# Redesigning an antibody Fv against a bacterial MaoC-like domain-containing protein

The target is a MaoC-like domain-containing protein from Bacteria.

Target sequence: MNTDELYYEDVEIGDEIESIERTVSLEQVRVFLAIRGGVKEPSRFTDEAHAKSEGLPYAIVPGALNSAMLAQLLTSWSPTVYLKKFEVSFRRPVPHNTELELKGVITAKQVVDDEPQVDCDVFIESEEGTVHVIGHATVVLPMQSD

Starting antibody Fv, VH and VL: VH: QVQLQESGAEVMKPGASVKISCKATGYTNTNFIMEWMKQRPGGGLEYIGEIDSEYDVTYYNEKFKGKATFTADTSSNTAYMQLSSLTSEDSAVYYCARLHSGQEYWGQGTTLTVSS VL: DIELTQSPATLSVTPGDSVSLSCRASQSVLSLLHWYQQKSHEPPRLLIKYAFRLMSGIPSRFSGSGSGTDFTLSINSVETEDFGMYFCGQDTTLVLTFGGGTKLEIK

In silico complex, binder last:
């Protein structure tokens, strides 16, 4: 866990957020679904044959879990980071038991109504670099001068 | 050394079919996503589609549906693209490309000439 | 499909000049814009991934900037080995698209 305070002045456009490696198992998918009220099985999230009957290539990690992992990449960046806006789009379904890398890059910074904002793009990639999930976020960082 | 080797240049008549191979060497895994691109004289690149050999999943750019067919042989680490019902508009250089360890590798290109 | 428009079509320069190549997307591609170099009779070579990330083995005189719809590849002090074609490409969707290219040629 990073306990160093990150300030608006500490980041520059083009900087990368420290990446996080993940693998998502069926068991983790089931835990996630149970926390969110469960889902009737078999489903596209838990069963390959069911996913294929719905036109998917395999059983998939739920979109909400992908979004949560990318949000955690941002909130783990600093104890004082505040996630103001977050949008996610899904390019490729994420299969179970695949080595994933959660990445981010800073794309803009601006002060809006005295609020120091940093825009980031975030990604879920396979180990080889294939893009599965894309996100765009605005976070708020404290100013060091204050 | 990590390398993609495509099959050799082809000269074909209209209406024929051709199969281009792309063999990967120096890779430690046998499962891959192979992308295919077309480049006509004068330079623009077009994405044809991709094949995921692990799940046997193909995606085709709508422009190339019915024209291109992808297959793969994971035991030989080779991907194939078949082009059918050839016309002069299919005359181009065709590339395969693949990611490995965060790097992008391209085959040397296969020149296809379709002429009567 | 997302259209990428490159400008200029041709850029004639003397070695040692600094140059900028433009790529504009028809809709936001976030930072998923990549730059490729292609020399005569060679396949394309990835220079920059995610608008900013210089690939391993690419000289530091190359840099990328931009996000959303407007992107720039910069070459600080062009060398003779840099002449050739430059393409931008994007992969925010399964339909990868490429720009028409900019030819960098010796004046």
């Amino acid at each position: 866990m990073n306990t160093d305070e990150l300030y608006y002045e500490d980041v520059e456009i083009g900087d990368e957020i420290e990446s996080i490696e993940r693998t998502v198992s069926l068991e983790q998918v089931r835990v996630f679904l149970a926390i969110r009220g469960g889902v009737k099985e078999p489903s596209r999230f838990t069963d390959e044959a069911h996913a294929k009957s719905e036109g998917l290539p395999y059983a998939i990690v739920p979109g909400a879990l992908n979004s949560a992992m990318l949000a955690q990449l941002l909130t783990s960046w600093s104890p004082t980071v505040y996630l103001k806006k977050f949008e996610v789009s899904f390019r490729r379904p994420v299969p179970h038991n695949t080595e994933l890398e959660l990445k981010g890059v800073i794309t803009a910074k601006q002060v809006v109504d005295d609020e120091p904002q940093v825009d980031c793009d975030v990604f879920i990639e396979s180990e080889e670099g294939t893009v599965h999930v894309i996100g765009h976020a605005t976070v708020v960082l404290p100013m060091q001068s204050d | 050394q990590v390398q993609l080797q495509e099959s050799g240049a082809e000269v074909m008549k209209p209406g024929a079919s051709v199969k281009i191979s792309c063999k990967a060497t120096g890779y430690t895994n046998t499962n891959f996503i192979m992308e295919w691109m077309k480049q006509r004289p004068g330079g623009g690149l077009e994405y044809i589609g991709e094949i995921d050999s692990e799940y046997d999943v193909t995606y085709y750019n709508e422009k190339f549906k019915g024209k291109a067919t992808f297959t793969a042989d994971t035991s030989s680490n080779t991907a194939y693209m078949q082009l059918s019902s050839l016309t002069s508009e299919d005359s181009a250089v065709y590339y395969c490309a693949r990611l490995h360890s965060g790097q992008e590798y391209w085959g040397q290109g296969t020149t296809l000439t379709v002429s009567s | 499909d997302i259209e990428l428009t490159q400008s200029p079509a041709t850029l004639s320069v003397t070695p040692g000049d600094s140059v900028s190549l433009s790529c504009r997307a028809s809709q936001s591609v976030l930072s998923l814009l990549h730059w490729y170099q292609q020399k005569s009779h060679e396949p394309p070579r990835l220079l920059i991934k995610y608008a900013f990330r210089l690939m391993s083995g690419i000289p530091s005189r190359f840099s990328g900037s931009g996000s959303g719809t407007d992107f720039t590849l910069s070459i600080n002090s062009v060398e003779t080995e840099d002449f050739g074609m430059y393409f931008c490409g994007q992969d925010t969707t399964l339909v990868l698209t490429f720009g028409g290219g900019t030819k960098l040629e010796i004046k």

Every structure and every outcome described here was computed by a model; none was measured in a laboratory. Residues are numbered sequentially along each chain.

## VH I33S / VL L94W

The first round paired two substitutions. In CDR-H1, VH Ile33 lay against the target's Thr130, and serine made it smaller and polar. In CDR-L3, VL Leu94 covered the target's Arg92, and tryptophan made it much bulkier.

Predicted affinity was much lower, so the starting design remained the incumbent. Neither new side chain had a reliable modelled position. Serine gives up greasy surface and tryptophan demands space, and either could have done the harm; the pair can't be separated.

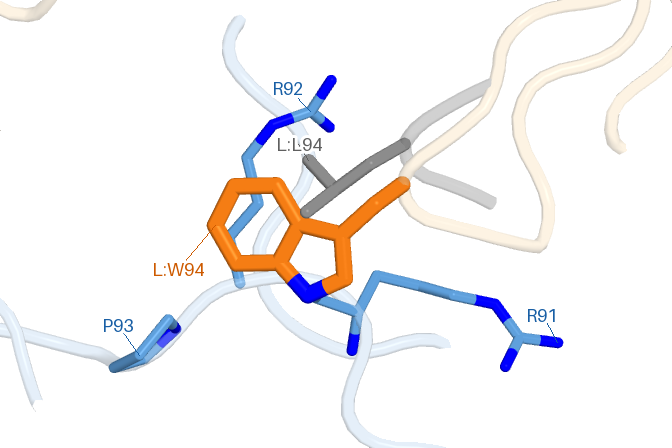
VL L94W beside the target's Arg91, Arg92 and Pro93, with the old side chain gray, the new one orange and the target blue. Only one of the repeated predictions is pictured each time, with dashes for its possible hydrogen bonds; the discussion ignores those that don't recur across predictions.

## VH G102D

VH Gly102, in CDR-H3, made a backbone-to-backbone hydrogen bond with the target's Glu128. Aspartate brought a side chain and a negative charge to that spot.

The result was lower predicted affinity, and glycine stayed. The bond to Glu128 disappeared, as did neighboring contacts from VH Leu99 and Ser101. VH Arg98 gained a salt bridge with Glu128, but Asp102 itself only grazed the target's Lys103. Placing one acid near another is the likely problem.

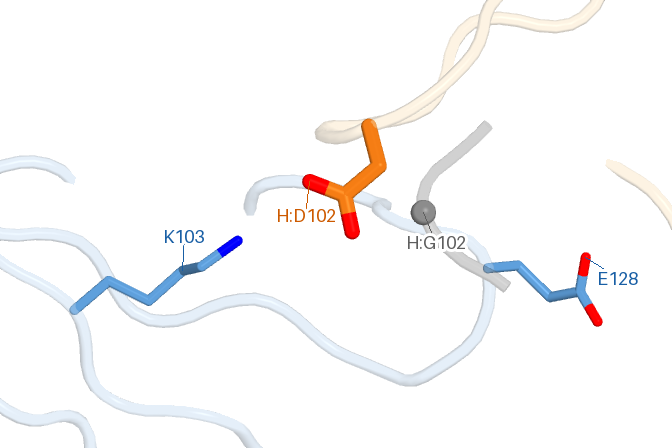
VH G102D, with the target's Lys103 and Glu128.

## VH H100R

Also in CDR-H3, VH His100 made only slight contact with the target's Glu128. Arginine is longer and carries a full positive charge.

This round ended with predicted affinity much lower, and histidine was kept. Arg100 could not be placed reliably. Its charge should have suited Glu128, so the extra length may have been the difficulty, though the model gives no contacts to confirm that.

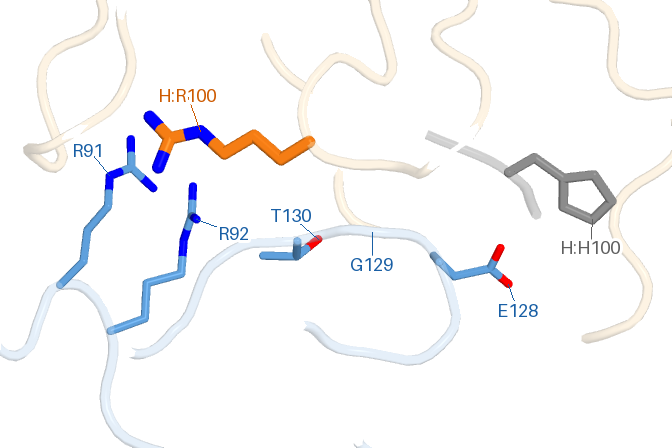
VH H100R laid onto the earlier design's pose, near the target's Arg91, Arg92, Glu128, Gly129 and Thr130.

## VH Y55Q / VH G102D

VH Tyr55, in CDR-H2, rested against the target's Tyr58 and Pro95. Glutamine replaced that aromatic ring with a polar chain, while G102D returned alongside it at the Glu128 contact.

Predicted affinity fell a long way, and the incumbent was unchanged. Neither residue had a dependable pose. G102D alone had already been unfavorable, though less severely, so losing the ring probably added to the damage.

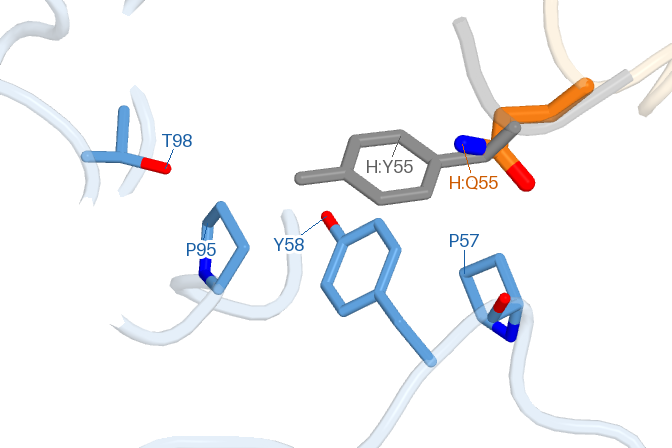
VH Y55Q, with the target's Pro57, Tyr58, Pro95 and Thr98.

## VL T93V

VL Thr93, in CDR-L3, used its backbone to hydrogen-bond to the target's Arg91. Valine has a similar size but lacks the hydroxyl.

Predicted affinity was essentially unchanged, and threonine was retained. The backbone bond to Arg91 survived, although nearby VL Leu94 lost its contact with the target's Arg92. The hydroxyl seems to have mattered little, as expected if the backbone does the work.

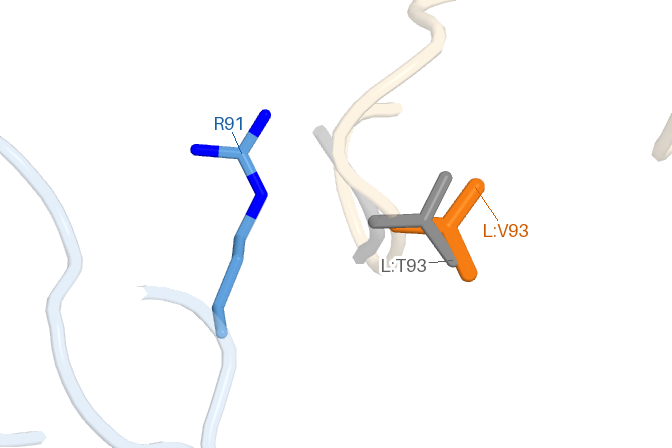
VL T93V beside the target's Arg91.

## VH S101Y / VL D91P

Two backbone contacts were involved here. VH Ser101, in CDR-H3, hydrogen-bonded through its backbone to the target's Glu128; VL Asp91, in CDR-L3, did the same to the target's Arg91. The replacements were a large aromatic tyrosine and a rigid, uncharged proline.

Predicted affinity was lower, and neither substitution was carried forward. Tyr101 moved its contacts to the target's Glu127, and Pro91 touched Val131 instead of Arg91. VH Ile33 and Gly102 also lost their target contacts. Tyrosine's bulk may have shifted the heavy-chain loop, but the two changes share the result.

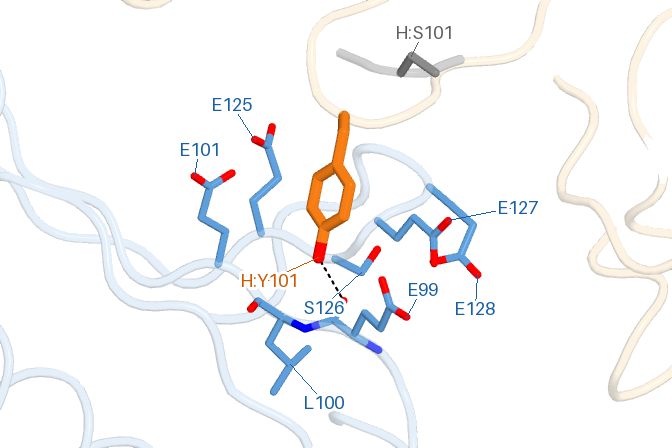
VH S101Y near the target's Glu99, Leu100, Glu101, Glu125, Ser126, Glu127 and Glu128.

## VL K49H

VL Lys49 is a framework residue that made light contact with the target's Glu125 and Gly129. Histidine is shorter and usually carries less positive charge.

The model gave this variant lower predicted affinity, leaving lysine in place. His49 had no lasting contact with the target. A weaker attraction to Glu125 is a reasonable explanation.

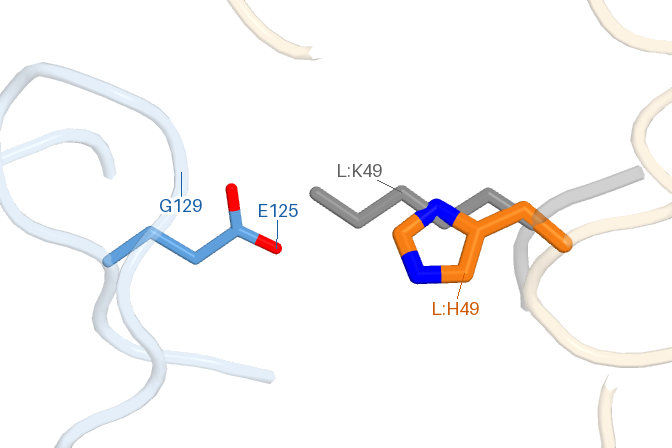
VL K49H, with the target's Glu125 and Gly129.

## VH Y55I

VH Tyr55 came up again, this time on its own. Isoleucine kept the position hydrophobic but removed the ring that lay against the target's Tyr58 and Pro95.

Predicted affinity was much lower, and tyrosine remained. Ile55 had no trustworthy pose. Greasy character alone apparently could not replace the aromatic side chain.

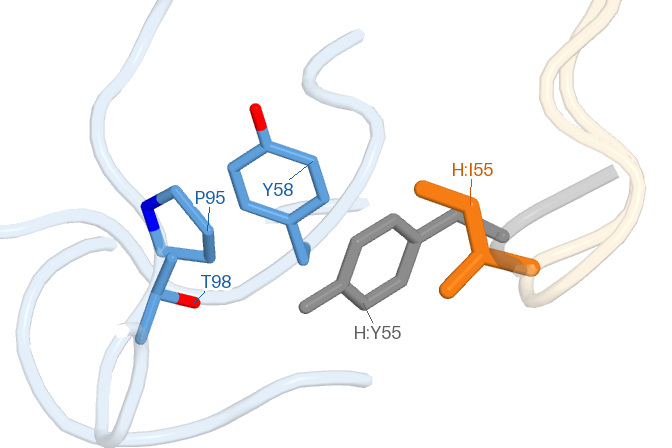
VH Y55I laid onto the earlier design's pose, near the target's Tyr58, Pro95 and Thr98.

## VL T92D

VL Thr92, in CDR-L3, sat at the edge of the interface, lightly touching the target's Arg91 and Ile134. Aspartate placed a negative charge between a basic neighbor and a greasy one.

Despite the nearby arginine, predicted affinity dropped sharply, and threonine stayed. Asp92 made only slight contact with Arg91 and none with Ile134. A charged group is a poor partner for isoleucine, but these small changes don't fully explain so large a drop.

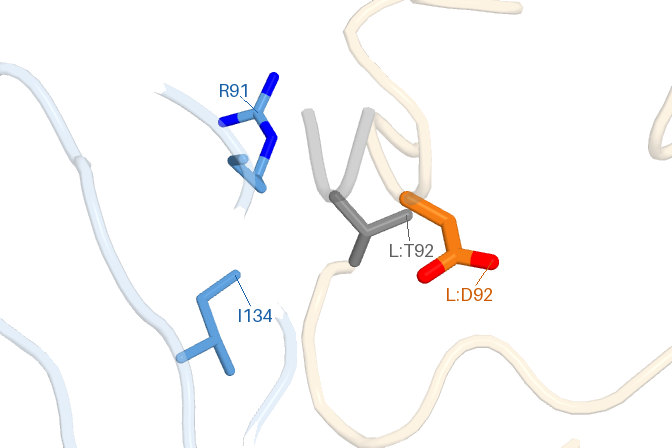
VL T92D between the target's Arg91 and Ile134.

## VH Y55M

Methionine was the next replacement for VH Tyr55, offering a long, flexible, hydrophobic chain in place of the ring against the target's Tyr58 and Pro95.

Once more, predicted affinity was much lower, and the incumbent kept its tyrosine. Met55 still reached Tyr58 but lost Pro95. The likely reason is that a flexible chain covers this patch less well than a broad aromatic ring.

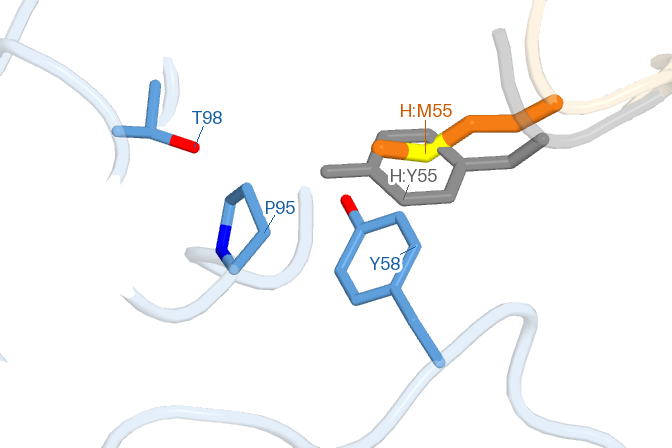
VH Y55M, with the target's Tyr58, Pro95 and Thr98.

## VL T92L

Back at VL Thr92, with its light touches on the target's Arg91 and Ile134, leucine supplied a larger and fully hydrophobic side chain.

This made almost no difference to predicted affinity, so threonine was kept. Leu92 did settle against Ile134, a sensible match of greasy surfaces, but the added contact brought no clear predicted gain.

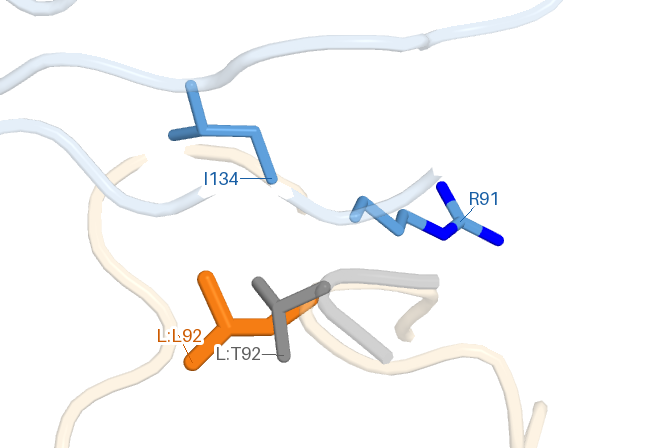
VL T92L, with the target's Arg91 and Ile134.

## VH S101N / VL L30V

VH Ser101 still held the target's Glu128 through its backbone, and asparagine offered a larger polar side chain there. In CDR-L1, VL Leu30 lay against the target's His136; valine is a shorter hydrophobic residue.

Predicted affinity was lower, and both original residues stayed. Asn101 preserved the backbone bond, and VH His100 even gained a hydrogen bond to Glu128. Val30 met the target's Asp121 rather than His136. Lost hydrophobic reach may have contributed, but the two effects were not isolated.

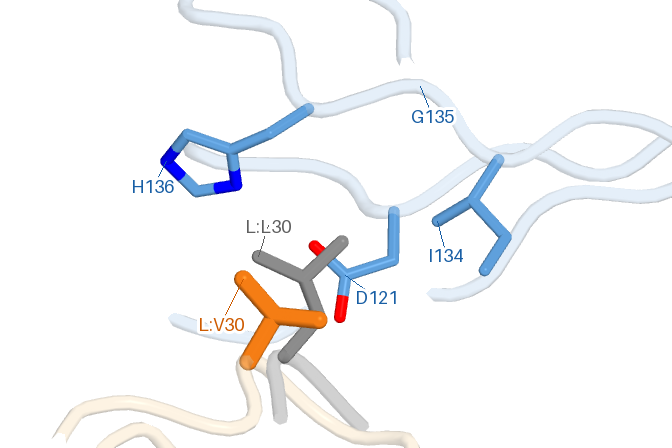
VL L30V near the target's Asp121, Ile134, Gly135 and His136.

## VH I33V / VL T92Y

This round trimmed VH Ile33, which contacted the target's Thr130, to the slightly smaller valine. It also replaced VL Thr92, at the edge near the target's Arg91 and Ile134, with a large aromatic tyrosine.

Predicted affinity was higher, and both substitutions entered the new incumbent. Tyr92 lay against Ile134, with its backbone hydrogen-bonding to Arg91, while Val33 now touched the target's Glu128. The backbone bonds from VH Ser101 and Gly102 to Glu128 were lost. Tyrosine's larger surface may have helped, but credit belongs to the pair.

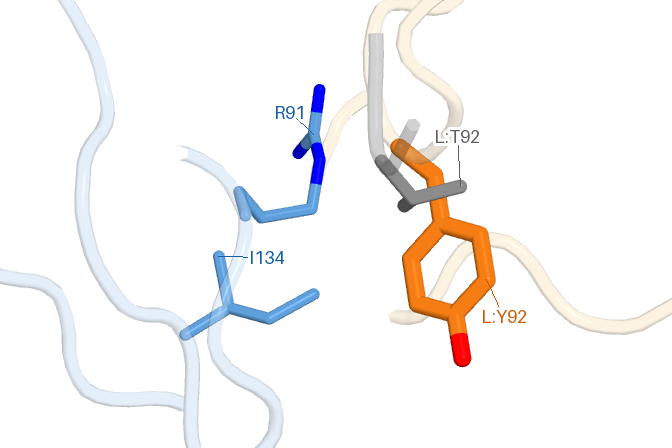
VL T92Y, with the target's Arg91 and Ile134.

## VL T93P

In the new incumbent, VL Thr93 only brushed the target's Arg91. Proline removed the hydroxyl and stiffened the backbone beside the newly introduced Tyr92.

Predicted affinity was much lower, and the substitution was dropped. Pro93 still brushed Arg91, but Tyr92 lost its backbone bond to that residue and VL Leu94 lost its contact with the target's Arg92. Backbone bonds from VH Ser101 and Gly102 to Glu128 returned without rescuing the design. Proline's rigidity probably disturbed the loop.

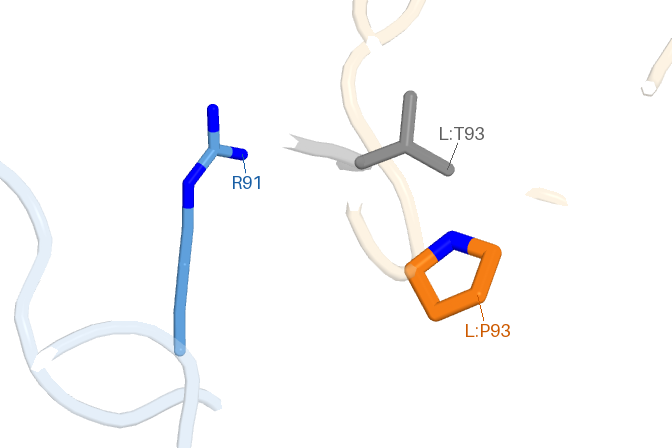
VL T93P beside the target's Arg91.

## VH L99T

VH Leu99, in CDR-H3, covered the target's Glu128 and Gly129. Threonine is smaller and more polar.

Predicted affinity rose, making L99T part of the incumbent alongside VH I33V and VL T92Y. Thr99 kept both contacts. Around it, VH Arg98 formed a salt bridge with Glu128, and VH His100 hydrogen-bonded to Glu128 and touched Glu127. A smaller, more polar residue plausibly suits this acidic stretch better than leucine.

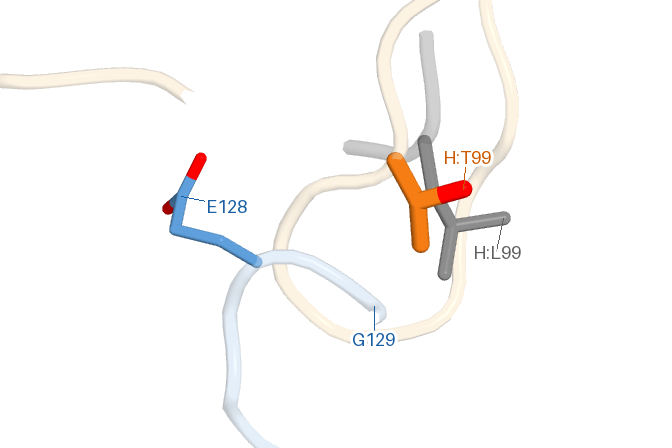
VH L99T, with the target's Glu128 and Gly129.

## VL L30S / VL L94Q

Two light-chain leucines became polar together. Leu30 lay against the target's Asp121 and His136, and Leu94 against the target's Arg91 and Arg92. Serine is much smaller; glutamine is similar in length but polar.

Predicted affinity was lower, so both leucines remained. Ser30 hydrogen-bonded to Asp121 but lost His136, and Gln94 only skimmed Arg92. Contacts from VH Val57 to the target's Pro57 and from VH Tyr59 to Arg92 also vanished. Reduced hydrophobic cover is a likely cause, shared between the two sites.

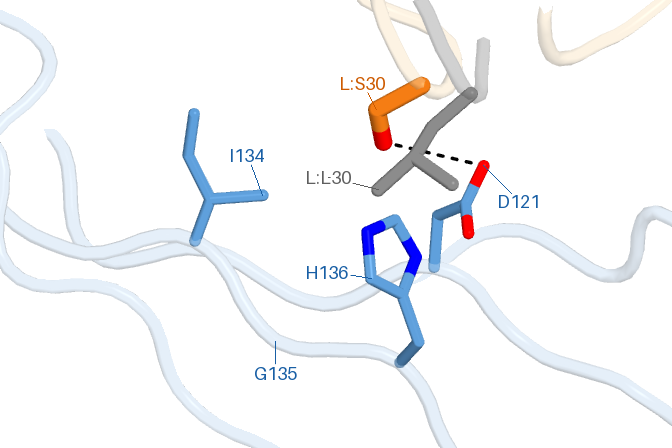
VL L30S near the target's Asp121, Ile134, Gly135 and His136.

## VH F32L / VH S101I

VH Phe32, in CDR-H1, grazed the target's Glu128, and leucine removed its ring. By now VH Ser101 was hydrogen-bonding to the target's Glu127 through both backbone and side chain; isoleucine cannot make the side-chain bond.

Predicted affinity was much lower, and neither substitution was accepted. Leu32 had no stable contact. Ile101 touched Glu127 and Glu128 without hydrogen bonds, and VH Thr99 lost its contacts with Glu128 and Gly129. A greasy side chain suits paired acids poorly, though F32L may share the blame.

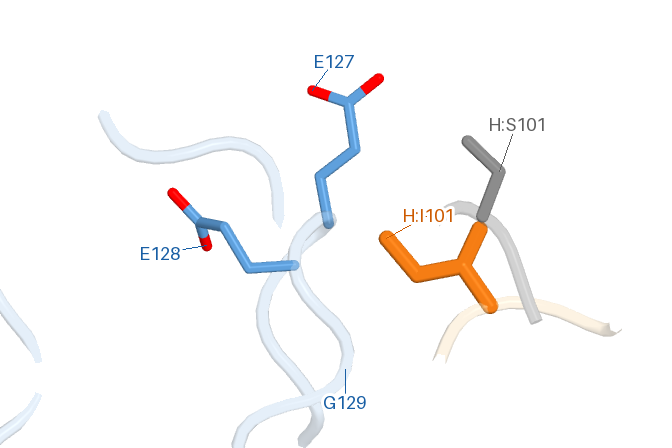
VH S101I, with the old binder laid onto the new pose, near the target's Glu127, Glu128 and Gly129.

## The final design

The best design overall carries VH I33V, VH L99T and VL T92Y. Its predicted affinity is much higher than the starting design's, and its interface is modelled with confidence.

Final antibody Fv, VH and VL: VH: QVQLQESGAEVMKPGASVKISCKATGYTNTNFVMEWMKQRPGGGLEYIGEIDSEYDVTYYNEKFKGKATFTADTSSNTAYMQLSSLTSEDSAVYYCARTHSGQEYWGQGTTLTVSS VL: DIELTQSPATLSVTPGDSVSLSCRASQSVLSLLHWYQQKSHEPPRLLIKYAFRLMSGIPSRFSGSGSGTDFTLSINSVETEDFGMYFCGQDYTLVLTFGGGTKLEIK

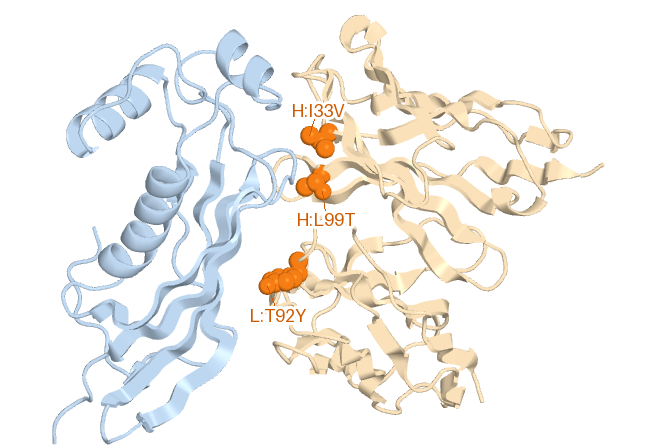
The whole final complex, with the target pale blue, the binder pale orange and the substituted side chains as orange spheres.

## What this target wants from a binder

The predictions favor an aromatic tyrosine at VH 55, against the target's Tyr58 and Pro95. Isoleucine and methionine each failed there alone, and glutamine failed in a pair.

Facing the target's Glu127 and Glu128, CDR-H3 is best kept compact and polar. Threonine at VH 99 has the clearest support, glycine at 102 was preferred to aspartate, and histidine at 100 to arginine. Serine at 101 outlasted tyrosine, asparagine and isoleucine, but always in paired tests. At VH 33, valine is supported only together with VL T92Y.

On the light chain, position 92 tolerated leucine, did badly with aspartate, and carries tyrosine in the best design. Position 93 accepted valine but not proline. Leucines at 30 and 94 appear useful against Asp121, His136 and the target's arginines, though every test there was paired. Lysine at 49 suits Glu125 better than histidine.

Other modelled anchors went untested: VH Glu50 with the target's Arg92, VL Arg53 with Glu16, and VL Tyr50 and Phe52 on hydrophobic surface. Keeping them is a sensible default. Above all, the predictions advise against adding acid near Glu128, stiffening CDR-L3 at position 93, or giving up the ring at VH 55.